Client: The target is a RING-type E3 ubiquitin transferase from Thalictrum thalictroides.

Target sequence: MSNAPVIWNIPPRLFREMLTCISGVEIRQFLELLESPSLYQTLQPEDRERYQTIQPEKREQLRACLLEMEEQTETLLGPRVLVLENKGTCSICLDDMKVGDEVRTIYCDHTFHRKCISKWVEEQATCPLCRFDMYSTPMTEKESDHRV

Starting minibinder: MKAKKKFERVIDLLKEFFKYMGGPDESDEEFLESVIEEFEAAEEAGEGEEALEKIIKKAKARLFLIFLLYQVEQ

Backbone model:
Amino acid sequence: MSNAPVIWNIPPRLFREMLTCISGVEIRQFLELLESPSLYQTLQPEDRERYQTIQPEKREQLRACLLEMEEQTETLLGPRVLVLENKGTCSICLDDMKVGDEVRTIYCDHTFHRKCISKWVEEQATCPLCRFDMYSTPMTEKESDHRV
Amino acid sequence: MKAKKKFERVIDLLKEFFKYMGGPDESDEEFLESVIEEFEAAEEAGEGEEALEKIIKKAKARLFLIFLLYQVEQ
């Protein structure tokens, strides 16, 4: 959170869409691939050539980018929360969100089972209940008060 | 089914990244054509999910690298 790059050099919606296609495990595996001599050889030759032209200090920037991406995948669709008391019904699977289940409350304040919403976003960019664009910029900007 | 939708999303993202970054150049187009053909051939051959996922990983690796290089070169 603290010293993450302030501005990604792509539109925020495109960045968020990319993060919904990728898991934190995949990001860590790619980092290991770049840093392990044996795994590095599994890259396409063109990708290896591109990476090898990068100055060492810029490689540290790449590492920082990957770590920030991993951190953001953990919070992209809201924090993971264990249900401690009855939360009602997940509208995706139509089962109750019971004590002990993992859930996420997304930006529009609707709550779903963690696994249900993760599967949903693989195919749809909008909230199952209200069609809020789940790739939208976080509500930390001056326009956050509009019920768009 | 699932692998197909994942692949299509990754390909769409690659295309949007290339477009945003002022491409695609000839090498980018060759990669897209090659990986799409590989996936379609594997699909038609009825290869299992593991084989399809390997092709998806190849496309994701290119997406990661291009994105990261763009971040540090700007």
């Amino acid at each position: 959170m603290s010293n993450a790059p302030v501005i990604w050099n792509i539109p925020p919606r495109l960045f968020r869409e990319m993060l919904t296609c990728i898991s934190g495990v995949e990001i860590r595996q790619f980092l290991e691939l770049l840093e392990s001599p044996s795994l590095y050889q599994t890259l396409q030759p063109e990708d290896r050539e591109r990476y090898q032209t990068i100055q060492p200090e810029k490689r540290e920037q790449l590492r920082a980018c990957l770590l920030e991406m991993e951190e953001q995948t953990e919070t992209l669709l809201g924090p993971r929360v264990l249900v401690l008391e009855n939360k009602g019904t997940c509208s995706i699977c139509l089962d109750d969100m019971k004590v002990g289940d993992e859930v996420r409350t997304i930006y529009c304040d609707h709550t779903f089972h963690r696994k249900c919403i993760s599967k949903w976003v693989e195919e749809q960019a909008t909230c199952p209940l209200c069609r809020f664009d789940m790739y939208s910029t976080p509500m930390t900007e001056k326009e956050s008060d509009h019920r768009v | 089914m699932k692998a197909k939708k994942k692949f299509e999303r990754v390909i769409d993202l690659l295309k949007e990244f290339f477009k945003y970054m002022g491409g695609p150049d000839e090498s980018d187009e060759e990669f897209l054509e090659s990986v799409i053909e590989e996936f379609e051939a594997a699909e038609e051959a009825g290869e299992g999910e593991e084989a399809l996922e390997k092709i998806i990983k190849k496309a994701k690796a290119r997406l990661f690298l291009i994105f990261l290089l763009y971040q540090v070169e700007q």

Consultant: All structures and binding effects discussed here are computed, not measured.

Client: The first step changes the binder by Lys2Phe, Tyr20Ile and Leu65Tyr. What happens?

Consultant: Lys2 has no steady partner, Tyr20 rests on target Ile10 and Pro11, and Leu65 on target Asp47, Arg50 and Tyr51. Predicted binding is far weaker, so the starting design remains the template. Phe2 hardly engages, Ile20 moves to target Leu14, and Tyr65 meets target Leu43 and Asp47. Several contacts with target Asn9 also vanish, but no single change can be blamed.

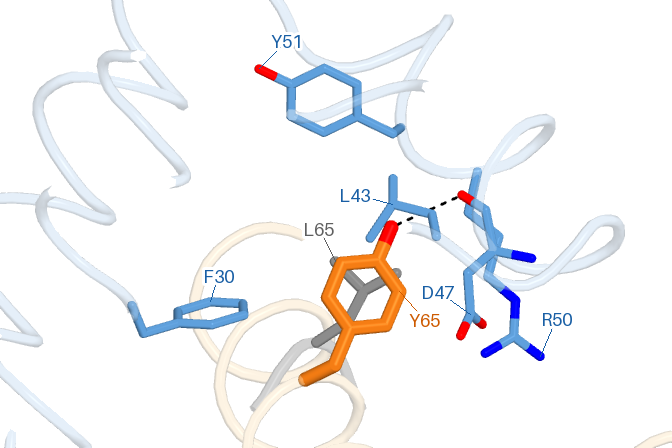
Leu65Tyr, with the old side chain gray, the new one orange, and target residues including Asp47, Arg50 and Tyr51 blue. Here and below, any dashes link polar atoms that lie close in one sampled model; only those that persist from model to model count as bonds in the text.

Client: What about Leu13Arg, Arg62Tyr and Gln71Met?

Consultant: Leu13 touches target Glu17, Met18 and Cys21, Arg62 forms a salt bridge with target Asp47, and Gln71 hydrogen-bonds to target Asn9. This step falls far behind in the prediction. The binder cannot be placed reliably, so there are no new contacts to explain why.

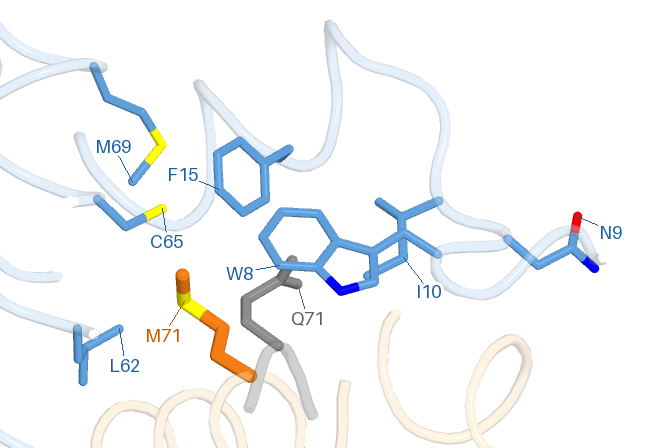
Gln71Met near target Trp8, Asn9 and Cys65.

Client: And Leu68Ala alone?

Consultant: Leu68, on the binder's third helix, sits among target Phe30, Leu62, Cys65 and Leu66. The modelled interface deteriorates. Alanine reaches only Phe30 and Leu62, probably leaving this hydrophobic patch underfilled in the present template.

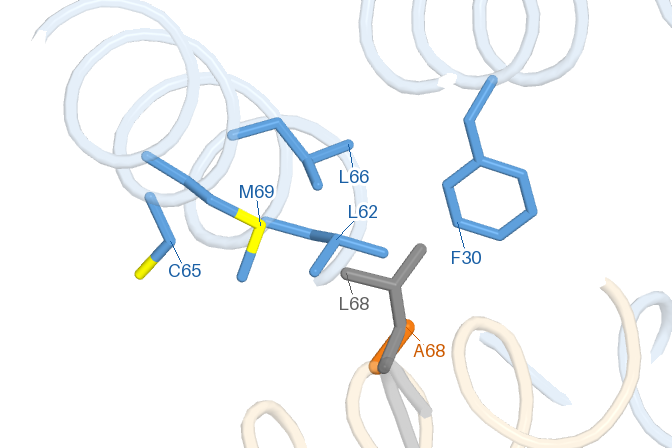
Leu68Ala among target Phe30, Leu62, Cys65 and Leu66.

Client: How do Leu13Phe, Phe67Trp and Val72Tyr fare?

Consultant: Leu13 lies by target Met18, Phe67 nestles among target Trp8, Ile10, Phe15, Met18 and Met69, and Val72 meets target Gln61 and Leu62. The variant is predicted to bind far more weakly. Three larger side chains may crowd the interface, though without a trustworthy pose that is a guess.

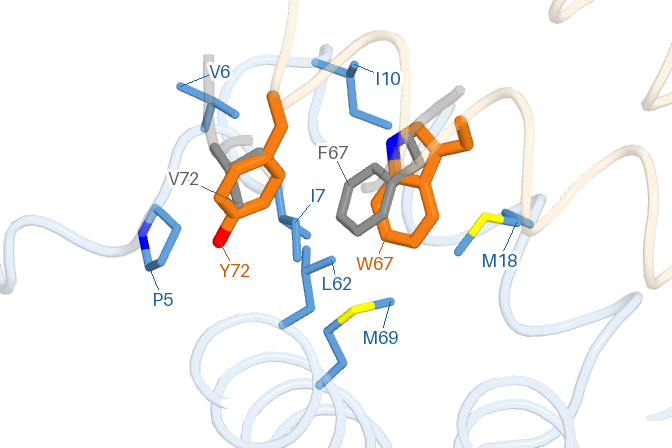
Phe67Trp and Val72Tyr with target Ile10, Met18, Leu62 and Met69.

Client: Next, Lys60Arg, Arg62Tyr and Val72Asn?

Consultant: Lys60 pairs with target Glu26 and hydrogen-bonds to the target's Cys21 backbone. Arg62 pairs with target Asp47, and Val72 touches target Gln61 and Leu62. These changes are predicted to destabilize the complex greatly. Arg60 keeps only the backbone bond, Tyr62 just grazes Asp47, and Asn72 turns to target Ile54. Lost salt bridges and lost nonpolar contact may both contribute.

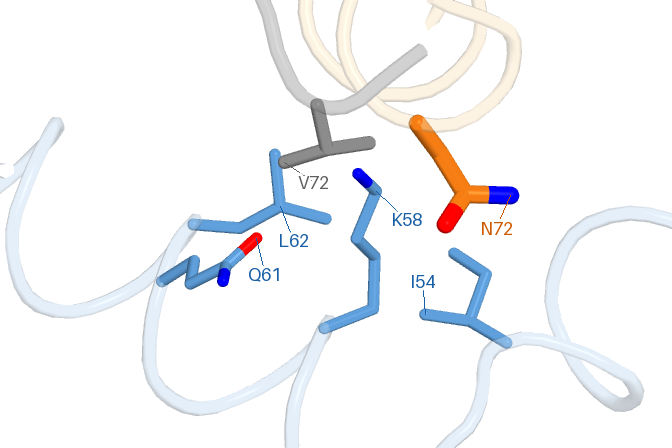
Val72Asn near target Ile54, Gln61 and Leu62.

Client: What does Phe67Thr do?

Consultant: It removes the ring from the target cluster around Trp8, Phe15 and Met18. Predicted binding is about the same, and the template stays. Thr67 touches only Met18, but binder Tyr20 and Gln71 gain hydrogen bonds to the backbone of target Asn9 and Ile7, respectively, which may compensate.

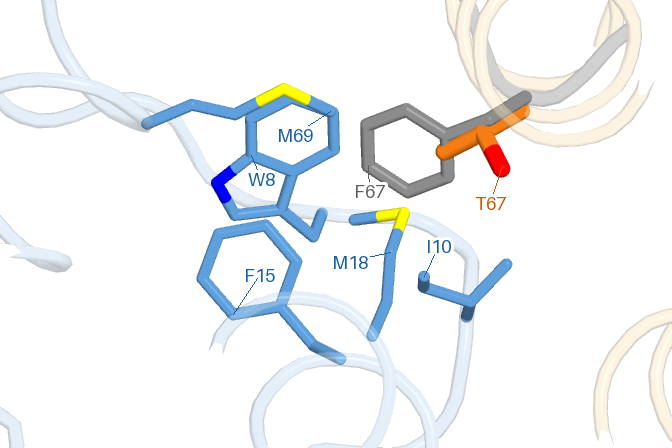
Phe67Thr among target Trp8, Ile10, Phe15, Met18 and Met69.

Client: And Lys60Ile?

Consultant: Lys60, on the third helix, has that salt bridge to target Glu26 and the bond to target Cys21. The modelled interface improves, and this becomes the template. Ile60 only brushes target Ile22 and Glu26, while binder Lys6 takes over the salt bridge. A nonpolar side chain may suit the edge of Ile22 when another lysine can satisfy the charge.

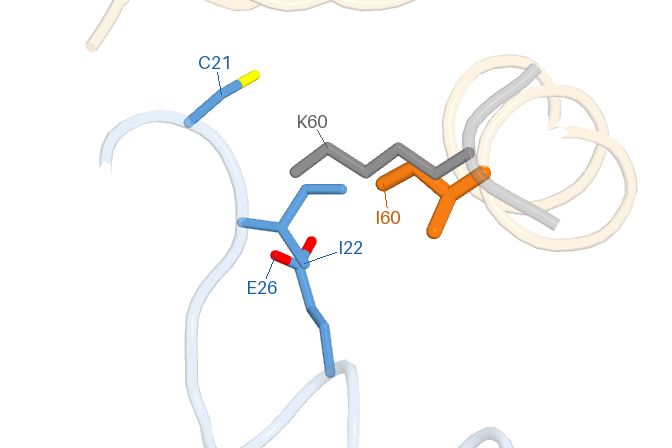
Lys60Ile beside target Cys21, Ile22 and Glu26.

Client: What follows from Glu53Asp, Phe64Leu and Leu68Ala?

Consultant: Glu53 has no steady contact, Phe64 lies against target Ile22, Ile27, Phe30 and Met69, and Leu68 now touches target Leu62 and Leu66. The variant is predicted to bind more tightly, so all three changes enter the template. Leu64 keeps the ring's partners and adds Leu66, Ala68 retains both leucines, and Asp53 sits near the like-charged target Glu26. Leu68Ala alone is unfavorable in the starting design, so perhaps shrinking 64 and 68 together lets the helix settle differently, but no change is isolated here.

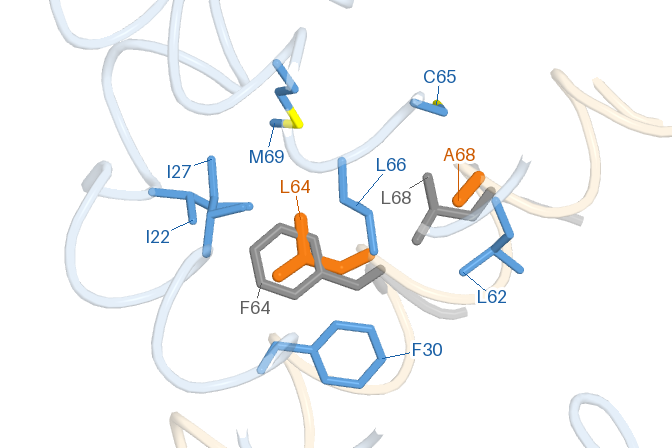
Phe64Leu and Leu68Ala against target Ile22, Phe30, Leu62 and Leu66.

Client: How about Lys58Gln, Ile66Trp and Phe67Tyr?

Consultant: Lys58 touches target Gln44, Ile66 skims target Arg50, and Phe67 fills its hydrophobic cluster. Predicted binding is much weaker. The binder shifts, Gln58 and Trp66 make only glancing contact, and Tyr67 keeps target Trp8 and Ile10 while bonding to the target's Asn9 backbone. Its hydroxyl may fit poorly in the cluster, although the other changes could share the blame.

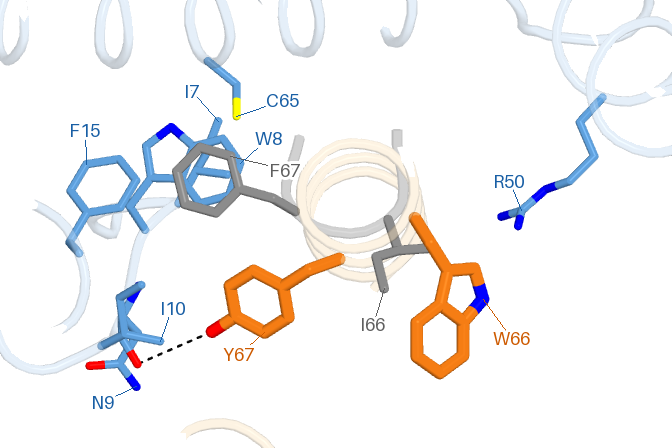
Phe67Tyr and Ile66Trp with target Trp8, Asn9, Ile10 and Arg50.

Client: What about Arg62Tyr by itself?

Consultant: In this template Arg62 forms salt bridges with target Glu46 and Asp47, close to target Arg50. The change comes out behind in the prediction. Tyrosine leans on Asp47 and hydrogen-bonds to Arg50, which apparently cannot replace charge pairing with the acidic patch.

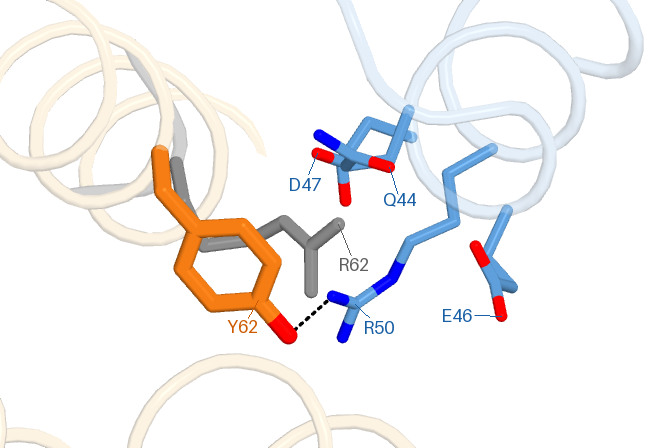
Arg62Tyr beside target Glu46, Asp47 and Arg50.

Client: And Leu13Gln?

Consultant: Leu13, on the first helix, contacts target Glu17, Met18 and Cys21. The prediction is essentially level, so leucine stays. Gln13 keeps Glu17 and Met18 and hydrogen-bonds to the latter's backbone, plausibly offsetting its lower hydrophobicity.

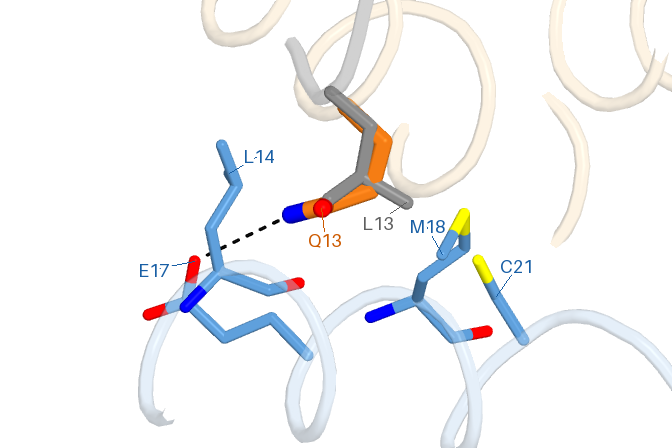
Leu13Gln near target Glu17, Met18 and Cys21.

Client: What do Arg9Gln, Ala61Leu and Ala68Gly give?

Consultant: Arg9 hydrogen-bonds to target Thr20 and touches target Cys21, Ala61 meets target Phe30, and Ala68 meets target Leu62 and Leu66. The modelled interface deteriorates sharply. Leu61 still reaches Phe30, but Gln9 loses the hydrogen bond and Gly68 scarcely touches the target. Either loss could matter, and glycine may also loosen the helix.

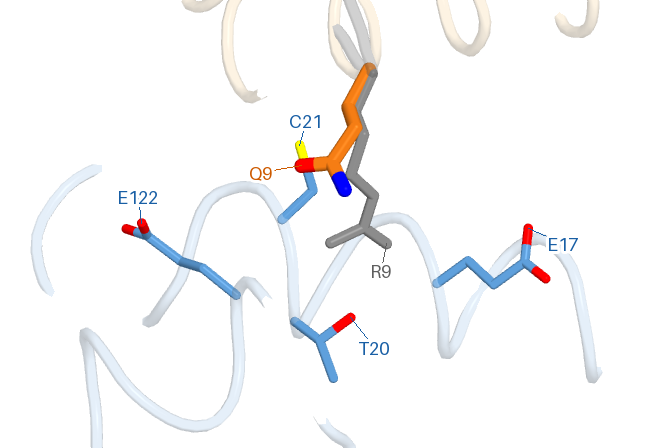
Arg9Gln with target Glu17, Thr20, Cys21 and Glu122.

Client: What if the only change is Ala61Gly?

Consultant: That removes the methyl group resting on target Phe30. Predicted binding hardly changes, and the template is kept. Gly61 makes faint contact with target Phe30 and Asp47, suggesting that the methyl contributes little.

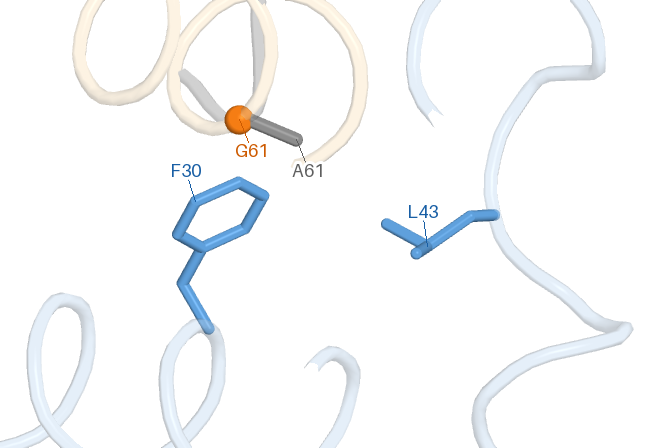
Ala61Gly near target Phe30 and Leu43.

Client: Next, Lys58Glu, Phe67Tyr and Val72Met?

Consultant: Lys58 lies against target Gln44 and Phe67 in its cluster, while Val72 touches target Gln61 and Leu62 and bonds through its backbone to target Lys58. This step is predicted to destabilize the complex severely. The binder moves, Glu58 finds no steady partner, Tyr67 keeps only target Ile10, and Met72 lies on target Lys58 and Leu62. Salt bridges to target Glu26 and Arg50 also break. Both steps containing Phe67Tyr shift the pose, which makes it a suspect without proving it responsible.

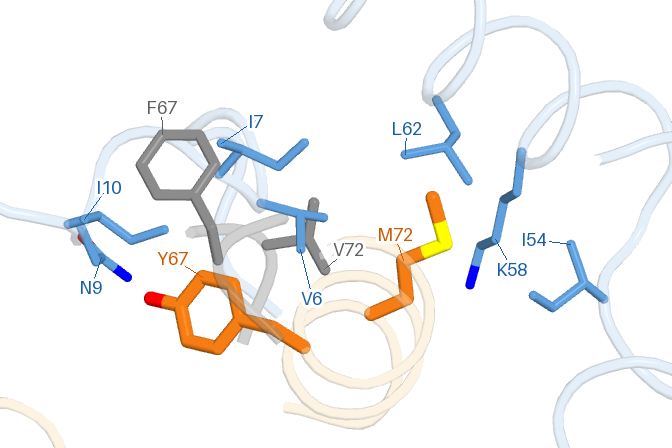
Phe67Tyr and Val72Met near target Ile10, Lys58 and Leu62, with the old binder laid onto the new pose.

Client: How do Glu16Trp, Phe17Leu and Ala61Phe fare?

Consultant: Glu16 pairs with target Arg13 and touches target Leu14, but sits near target Glu17. Phe17 contacts target Ile10, Leu14 and Met18, and Ala61 target Phe30. Predicted binding is stronger, and the template takes all three. Trp16 lies along Arg13 and Leu14, Leu17 keeps just Leu14, and Phe61 spans target Phe30 and Leu33. Broader nonpolar contact and relief of repulsion from Glu17 are plausible reasons, though their shares are unknown.

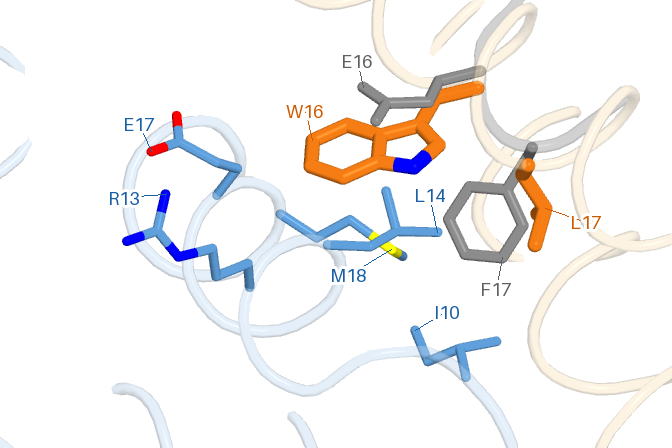
Glu16Trp and Phe17Leu beside target Arg13, Leu14, Glu17 and Met18.

Client: And Phe61Arg?

Consultant: Phe61 covers target Phe30 and Leu33. The modelled interface holds about steady, and phenylalanine stays. Arg61 reaches the same residues, probably with its aliphatic stem, so a ring seems unnecessary here.

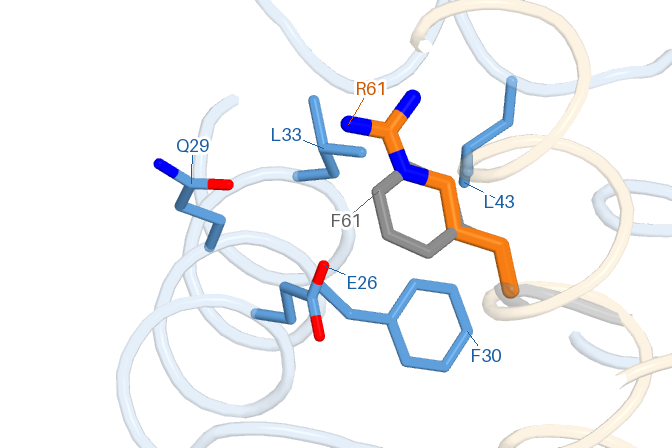
Phe61Arg against target Phe30 and Leu33.

Client: What about Val10Leu, Arg62Gln and Leu65Val?

Consultant: Val10 grazes target Cys21, Arg62 pairs with target Asp47, and Leu65 touches target Phe30, Asp47 and Arg50. The variant is predicted to bind more weakly. Leu10 makes fuller contact with Cys21, but Gln62 cannot form the salt bridge, Val65 reaches only Phe30, and binder Asp28 loses its pairing with Arg50. Those losses probably outweigh the gain.

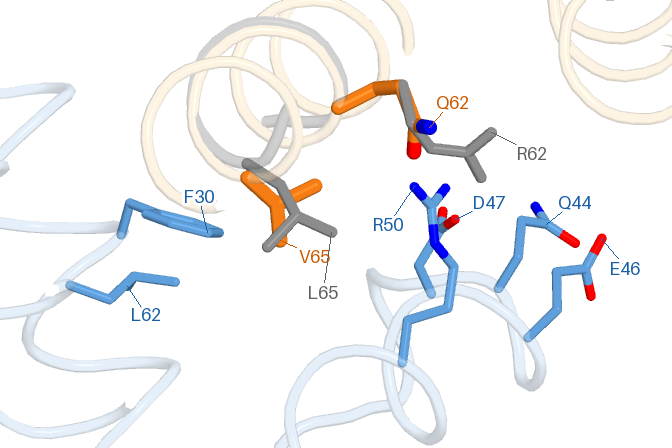
Leu65Val and Arg62Gln near target Phe30, Asp47 and Arg50.

Client: What happens with Phe31Tyr, Arg62Lys and Leu65Phe?

Consultant: Phe31, on the second helix, skims target Gln44, while Arg62 and Leu65 again share target Asp47. The step comes out behind in the prediction. Tyr31 and Lys62 both engage Gln44, Lys62 preserves the salt bridge, and Phe65 adds target Tyr51. Binder Lys58 loses Gln44, but overall the contacts do not explain the decline.

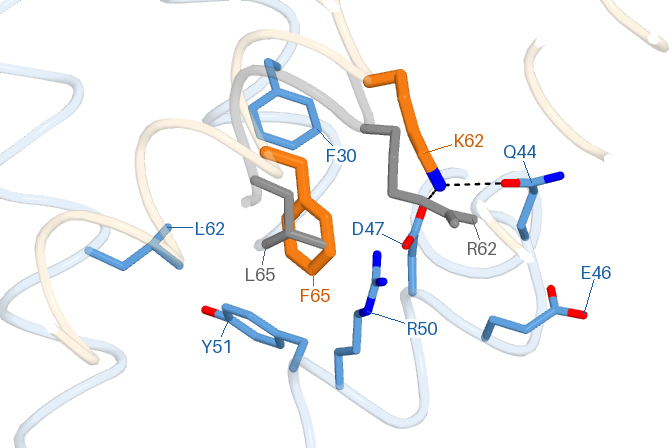
Leu65Phe and Arg62Lys with target Gln44, Asp47, Arg50 and Tyr51.

Client: And Arg62Tyr alone on this template?

Consultant: Arg62 still holds its salt bridge to target Asp47. Predicted binding is far weaker. Tyr62 again touches Asp47 and hydrogen-bonds to target Arg50. The missing charge is the likely cause, though the contacts do not show why the penalty is larger this time.

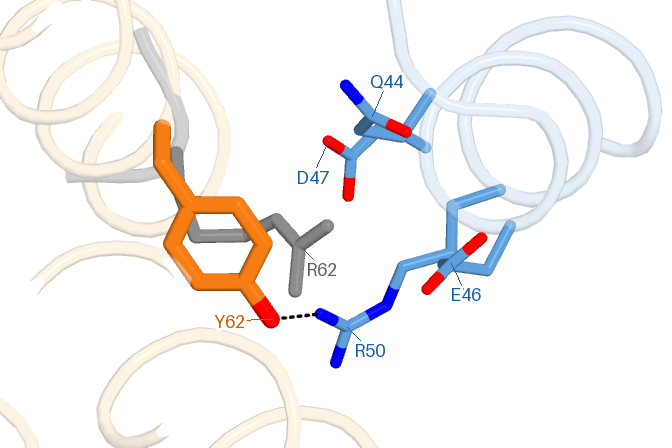
Arg62Tyr among target Gln44, Glu46, Asp47 and Arg50.

Client: Which design is best overall?

Consultant: It is the template carrying Glu16Trp, Phe17Leu, Glu53Asp, Lys60Ile, Ala61Phe, Phe64Leu and Leu68Ala. It comes out far ahead of the start in the prediction, with a confidently modelled interface.

Final sequence: MKAKKKFERVIDLLKWLFKYMGGPDESDEEFLESVIEEFEAAEEAGEGEEALDKIIKKAIFRLLLIFALYQVEQ

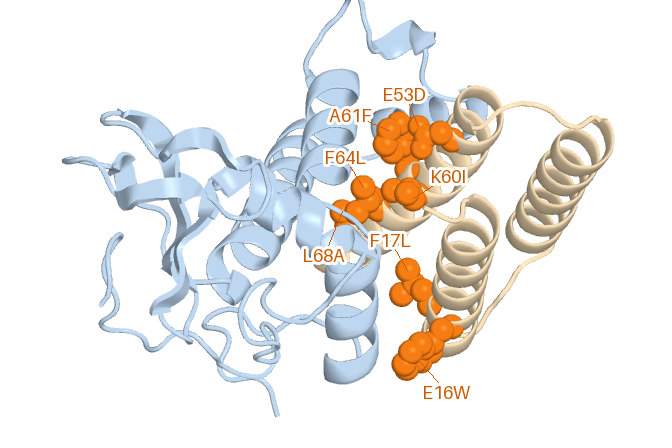
The whole final complex, with the target pale blue, the binder pale orange and side chains that differ from the start as orange spheres.

Client: So what does this target want from a binder?

Consultant: The predictions favor a largely nonpolar face on the third helix, with Ile60, Leu63, Leu64, Phe67 and Ala68 covering the target surface formed by Met18, Ile22, Phe30, Leu62, Leu66 and Met69. Lys60Ile is the only gain traced to a single change. Alanine at 68 is favored only in the combination that includes Leu64, so the two are best considered together.

Around that face, they favor Arg62 against target Asp47, with leucine at 65. The best model also keeps binder Lys6, Arg9, Asp28 and Gln71 bonded to target Glu26, Thr20, Arg50 and Asn9, respectively, and places Trp16 and Leu17 over target Leu14. Binder position 61 is tolerant, and glutamine at 13 and threonine at 67 are each roughly neutral where tried.

The clearest thing to avoid is tyrosine at 62. The predictions also disfavor tyrosine or tryptophan at 67, glycine at 68, and the replacements tried for Leu65 and Val72, although those warnings rest on steps with several changes at once.